# Nanobody design against a Desulfobacteraceae rhodanese domain

## The starting interface

The target was a rhodanese domain-containing protein from unclassified Desulfobacteraceae, and the binder was a 112-residue nanobody, numbered sequentially along its chain.

Target: MFNYPMVINSAWQKIKVKKIAPKDLANLIHNETVFILDVRPLNFKKNTSFIKNSVLCPLVFLRNRYGEIPKAQRIVITDWAMKQSPAAAKFLIAKGYPVVGVLKGGIERWESEKRPLEVRKPLTKLTPLSFHNQDTAHRRAPLP

Starting design: EVQLVESGGGLVQAGGSLRLSCVASGIKLSKNVTAWYRQPPGNERDWVATIFSQSSIQADSVKGRFTVSRDNAKNTLYLQMNSLEPEDTATYYCWDNDHTIWGQGTLVTVSS

Predicted starting complex, target first:
């Protein structure tokens, strides 16, 4: 349980967040530029597999780091099983980000449908959120 | 067909005021998260203000100067812009988050 929950106005908690099926996300990736935000914890056992070009920002850090997210791009939010991504979406909407939706069923469903995943080394430090097209190995510099 | 159409842009002197309108067709805005964004010449699109239910929020850069509102009977989102500055020069876009759709934009030019 986090000590600093994603607090937004109670009325804003009623925001409906679109749930994007894996097929539809795959189409968005092929046809459009989207920013894919992955909110899995840093120490999540399965976070070494990821959707190409997605950027990791664990939910516990999002309140302090959301300002690093490019506002020019449409955002899709992922996590493992869609348990935390809806809360992250509502938070970002309330901060003025154009959120398209969350990945329905999370990366778990994406994987179960045999959709493409890339593999990375286990992450021990956060990386900048603004350069998702570069090799993540060069982005091991600690965040402030 | 779902459509958002902005209007009310134009040339205005610094210190002046302007009201932008965004008329929606094919959807009802009354229950939606709707917002204004702007894109200054040569820059990326930036958030201005959002309204949901009876509540709104606005970017710090326009705080106290811009007000977002909605007329549900006319299915229209408004942006009242006061004390305009040259830095407010941009194309202003309406966004409906529920349908993830942009309007076409309306240009605001603020002269010094």
């Amino acid at each position: 349980m986090f000590n600093y929950p994603m607090v937004i106005n109670s009325a804003w908690q009623k925001i409906k967040v679109k749930k994007i099926a894996p097929k539809d996300l795959a189409n968005l990736i092929h046809n459009e530029t989207v920013f894919i935000l992955d909110v899995r914890p840093l120490n999540f056992k399965k976070n070494t597999s990821f959707i190409k070009n997605s950027v990791l920002c664990p939910l516990v850090f999002l309140r302090n780091r959301y300002g690093e997210i490019p506002k020019a791009q449409r955002i899709v939010i992922t996590d493992w099983a869609m348990k935390q991504s809806p809360a992250a979406a509502k938070f970002l909407i309330a901060k003025g980000y154009p959120v398209v939706g969350v990945l329905k069923g999370g990366i778990e469903r994406w994987e179960s449908e045999k959709r493409p995943l890339e593999v990375r080394k286990p992450l021990t430090k956060l990386t900048p959120l603004s350069f998702h097209n570069q090799d993540t190995a060069h982005r091991r510099a600690p965040l402030p | 067909e779902v459509q958002l159409v902005e209007s009310g842009g134009g040339l205005v002197q610094a210190g002046g005021s302007l009201r932008l309108s965004c008329v929606a067709s094919g959807i009802k805005l009354s229950k939606n998260v709707t917002a204004w964004y702007r894109q200054p010449p040569g820059n990326e699109r930036d958030w201005v203000a959002t309204i949901f239910s009876q509540s709104s929020i606005q970017a710090d850069s326009v705080k106290g100067r811009f007000t977002v509102s909605r007329d549900n009977a006319k299915n229209t989102l408004y942006l009242q812009m006061n004390s305009l500055e040259p830095e407010d020069t941009a194309t202003y876009y309406c966004w409906d988050n529920d349908h993830t759709i942009w309007g076409q934009g309306t240009l605001v030019t603020v002269s010094s």

All structures and outcomes here were computed, and none was confirmed by experiment.

The nanobody's CDR2 covered the target's helical W12 with T50, F52, S55 and I57, while V33 in CDR1 touched target I15 and I93. Framework residues Y37, W47 and W102, along with CDR3's W95, lay against the target loop from G96 to P98. Further along CDR3, N97 hydrogen-bonded to the backbone of target V99, and T100 to target K18. Each variant was compared with the parent sequence, the best design at that point.

## CDR3 and the target loop around P98

The binder bearing S55->R/W95->G/T100->I was predicted to fall far below the parent sequence. No reliable complex emerged. The edits removed polar groups bonded to target W12 and K18 and the ring resting on target P98, and their effects could not be separated.

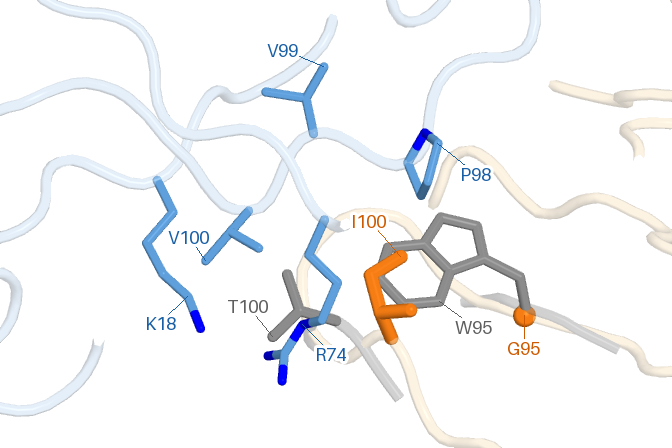
T100->I and W95->G are overlaid on the parent's pose near target K18, P98 and V100, with old side chains gray, new ones orange and target residues blue. The close-ups each come from a single predicted structure, whose polar contacts are dashed; some don't hold up in repeat predictions, and the text doesn't count them.

Assessed alone, N97->W greatly underperformed the parent sequence in the prediction. The asparagine had touched target I93 while bonding to the V99 backbone. The variant could not be placed with confidence, perhaps because a bulky indole cannot stand in for an amide there.

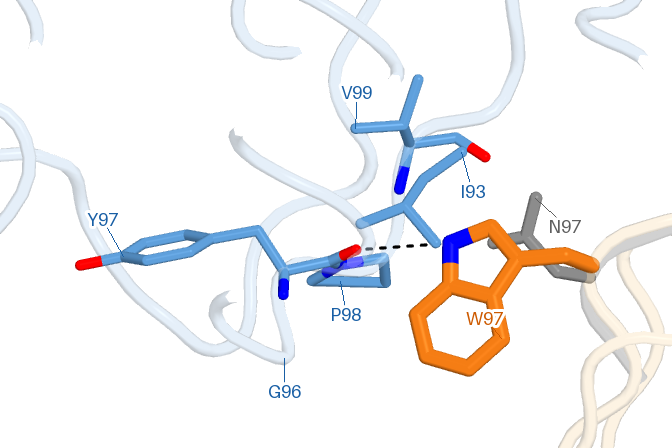
N97->W is shown with target I93, P98 and V99.

T100->D was predicted to impair binding severely. Threonine had bonded to target K18 and leaned on V100. Aspartate might seem a natural partner for lysine, but the model settled on no pose, and the contacts did not explain why.

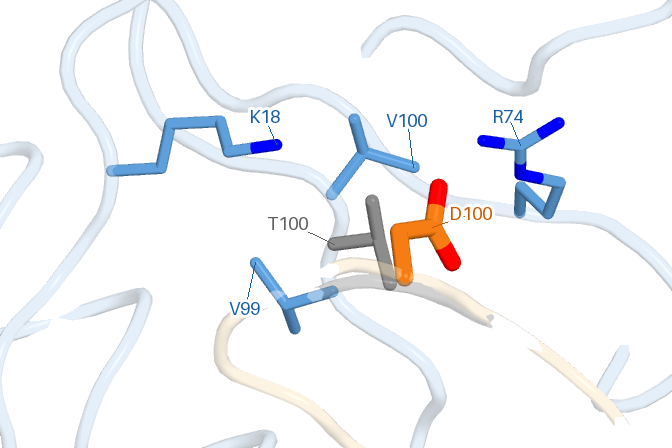
T100->D is overlaid on the parent's pose near target K18, R74 and V100.

## CDR2 and the W12 patch

The binder bearing T50->E/F52->Y/I57->T ranked far behind the parent sequence in predicted binding. All the replaced residues had touched target W12, with F52 also reaching A11, K14 and I15. Added charge and polarity may have suited this largely nonpolar patch poorly, though no dependable structure showed it.

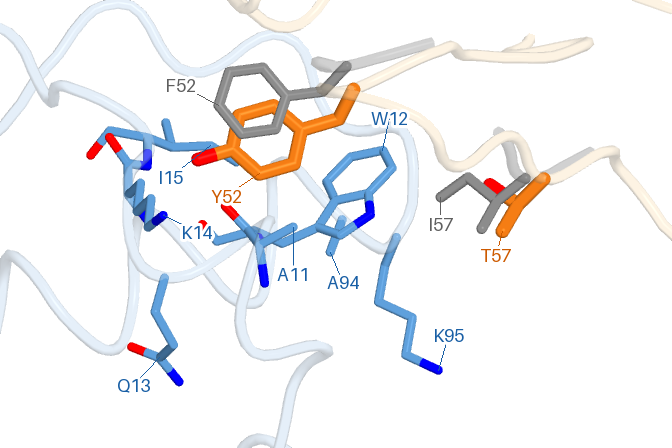
F52->Y and I57->T are overlaid on the parent's pose near target W12, I15 and A94.

When V33->F/F52->G/T100->G was assessed, it did far worse than the parent sequence in the model. Its placement was uncertain. The edits enlarged a valine lying against target I15 and I93 and stripped away side chains facing W12 and K18, so crowding and lost contact were both plausible.

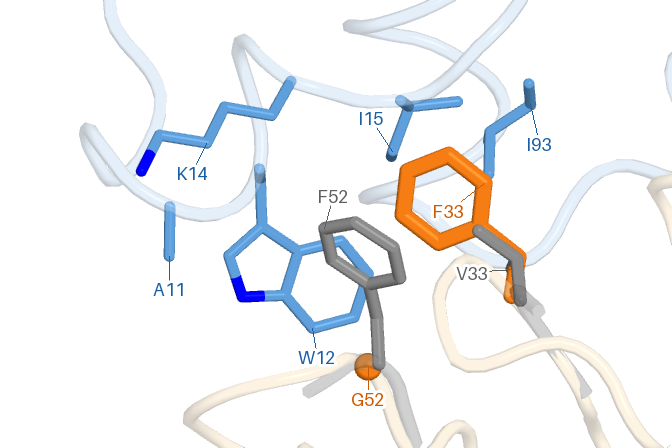
V33->F and F52->G are overlaid on the parent's pose near target W12, I15 and I93.

S55->K greatly weakened predicted binding. Serine had touched target W12 and hydrogen-bonded to it. Lysine removed that hydroxyl, which may have mattered in this background, and no convincing complex formed.

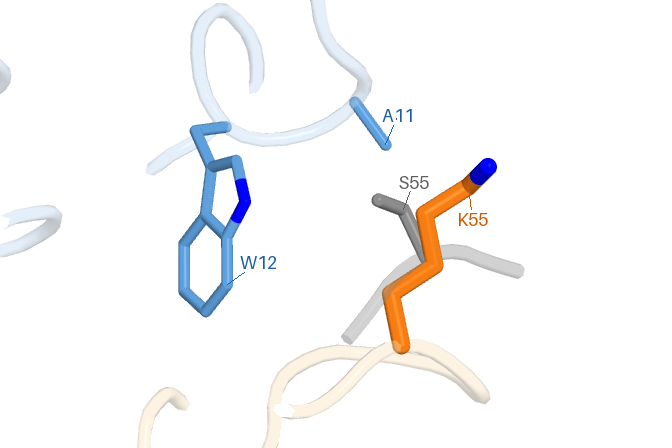
S55->K is shown with target A11 and W12.

The binder bearing I57->D was predicted to trail the parent sequence by a wide margin. Isoleucine had supplied a nonpolar surface against target W12 and A94. The variant had no trustworthy pose, suggesting that the starting interface relied on this contact or could not accommodate the charge.

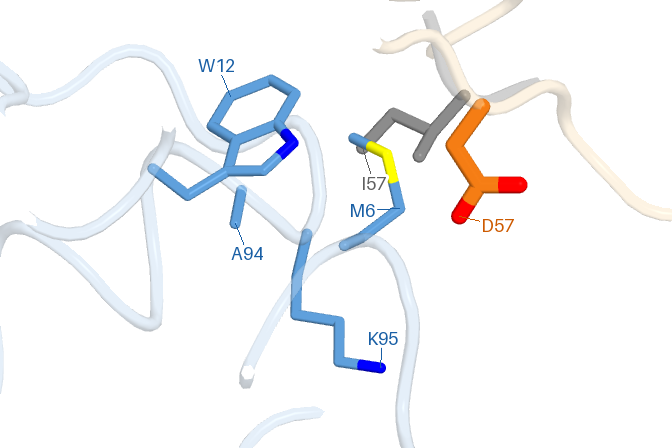
I57->D is shown with target W12, A94 and K95.

## The contacts near A11, K18 and R74

Assessed together, S55->Y/S56->T/H99->E greatly underperformed the parent sequence in the prediction. Binder S56 had only grazed target W12, and H99 had only grazed K18. Replacing the hydrogen-bonded S55 was therefore a reasonable suspect, but the edits came together and yielded no usable pose.

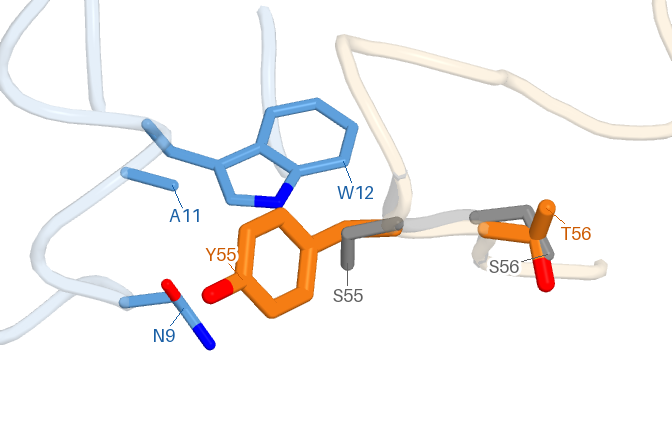
S55->Y and S56->T are overlaid on the parent's pose near target N9, A11 and W12.

S55->K/N97->Q/T100->D was predicted to improve binding, and this variant became the parent sequence. Binder K55 moved from target W12 to A11. Q97 kept the bond to the target's V99 backbone but left I93. D100 gave up target K18 for a salt bridge with R74 while staying against V100. Elsewhere, binder N32 gained a bond to the target's K16 backbone, and R45 reached target L143.

S55->K and T100->D had each fared very badly alone, so their effects depended on context. The longer glutamine may have let CDR3 settle with its aspartate facing the arginine, but N97->Q was never tried separately.

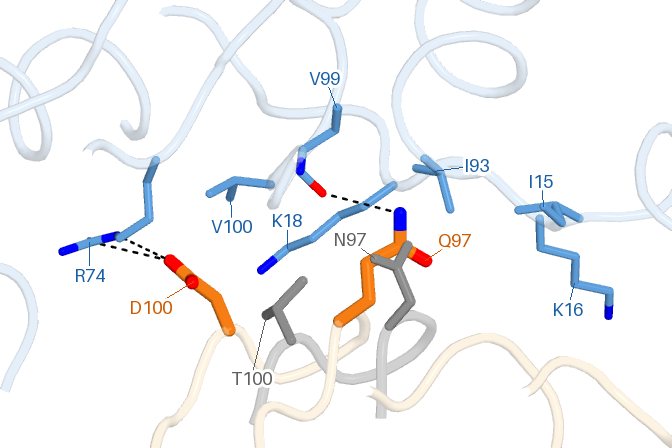
N97->Q and T100->D are shown with target K18, R74, V99 and V100.

## Position 50 beside W12

The binder bearing T50->F was computed to perform far below the new parent sequence. Threonine had rested against target W12. Phenylalanine left the pose unresolved, possibly because the space suited a large, wholly nonpolar ring poorly.

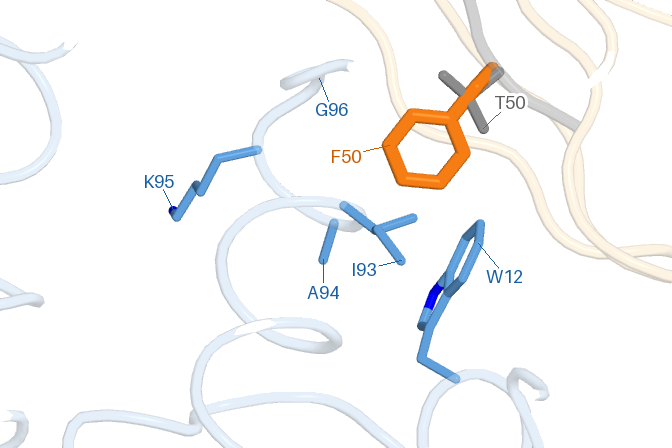
T50->F is shown with target W12, I93 and G96.

## CDR3 along K16 to K18

Assessed by itself, D98->W outperformed the parent sequence in the prediction and was carried forward. Aspartate had scarcely reached target K18. Tryptophan lay along target K16, V17 and K18, and its backbone hydrogen-bonded to K18. Lysines have long nonpolar stems, and covering them with a broad ring likely helped. Binder E44 and Q97 also regained target A72 and I93, respectively, although N32 lost K16.

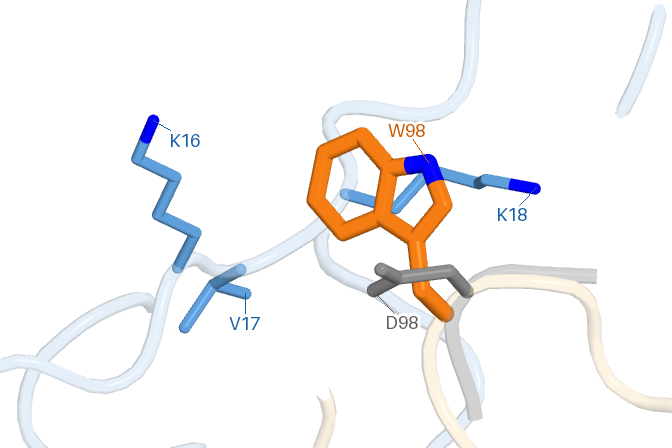
D98->W is shown with target K16, V17 and K18.

H99->E made little difference to predicted binding, and it was not kept. Like histidine, glutamate only brushed target K18. An opposite charge nearby apparently offered little without close contact.

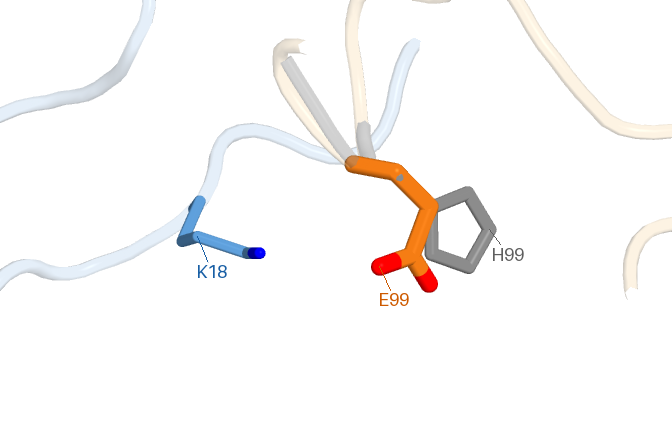
H99->E is shown with target K18.

## Position 52 and its partners across the interface

The binder bearing T50->H/F52->S/K55->R was predicted to underperform the parent sequence. H50 added contacts with target I93 and G96, including a bond to the I93 backbone. However, S52 retained only target W12, losing A11, K14 and I15, while R55 sat on A11 instead of W12, where K55 had by then settled. Binder I57 also lost target A94. New hydrogen bonds, including ones from binder N32 and Q97, seemingly did not repay the lost packing.

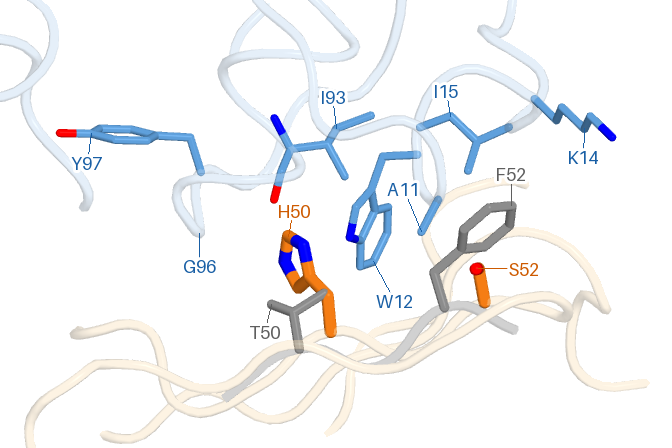
T50->H and F52->S are shown with target W12, I15, I93 and G96.

When F52->V/K55->I/W98->Q was assessed, its modelled binding fell far short of the parent sequence's. V52 reached only target W12, I55 shifted to A11, and Q98 made only marginal contact with K18. Losing both aromatic surfaces probably accounted for much of the decline.

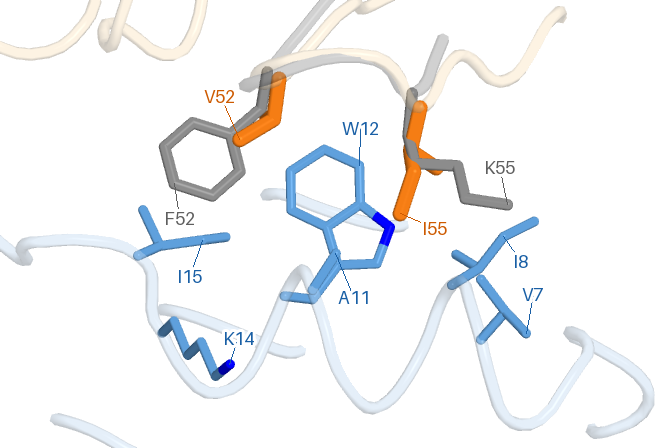
F52->V and K55->I are shown with target A11, W12, K14 and I15.

F52->G/W98->Q/D100->G was predicted to impair binding heavily. It removed the rings covering target W12 and K16 to K18, together with the acid paired with R74. With so much taken away, the lack of a credible pose could not be assigned to any one edit.

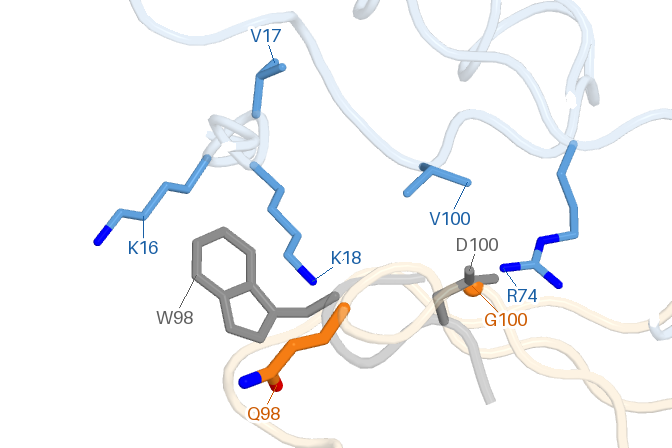
W98->Q and D100->G are shown with target K16, K18, R74 and V100.

## CDR1 and position 57

The binder bearing K28->T/T34->N/I57->D was predicted to outperform the parent sequence and replaced it. Binder positions 28 and 34 had no consistent target contact before or after. D57 drew back from target W12 and A94, while binder N32 recovered its packing and backbone bond with target K16.

I57->D had been very damaging to the starting design's prediction. The remodelled CDR3 may have made that contact dispensable, or the CDR1 edits may have compensated. The contacts did not establish which edit brought the gain.

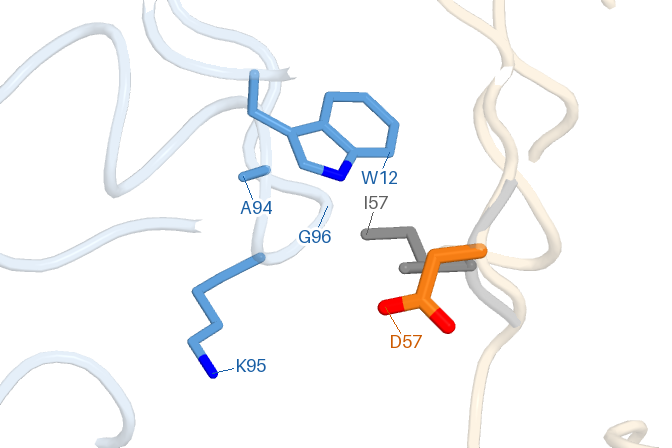
I57->D is shown with target W12, A94 and K95.

## What the target favored

That last variant was the best overall, with a confidently modelled interface and far better predicted binding than the start. It carried K28->T/T34->N/S55->K/I57->D/N97->Q/D98->W/T100->D.

Final design: EVQLVESGGGLVQAGGSLRLSCVASGITLSKNVNAWYRQPPGNERDWVATIFSQKSDQADSVKGRFTVSRDNAKNTLYLQMNSLEPEDTATYYCWDQWHDIWGQGTLVTVSS

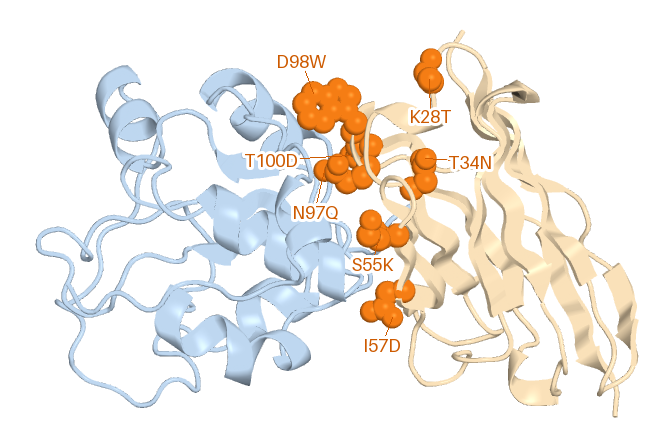
The whole final complex is shown with the target pale blue, the binder pale orange and side chains that differ from the start as orange spheres.

The predictions favored aromatic cover in two places: binder F52 over target W12, K14 and I15, and binder W98 along target K16 to K18. The gain from W98 was the only one isolated by a single edit. Every replacement of F52 occurred in a losing variant, though always with other edits.

They also favored binder Q97, bonded to the target's V99 backbone, and an acid at binder position 100, paired with target R74. These worked as a set with K55. Binder V33 against target I15 and I93, and the aromatic Y37, W95 and W102 around target P98, persisted throughout and seemed worth preserving.

The predictions argued against phenylalanine at binder position 50, tryptophan at 97, and small side chains at 52. Glutamate at 99 offered no predicted benefit. Edits at 55, 57 and 100 depended on their surroundings, so a poor result in one background was insufficient reason to exclude them from another.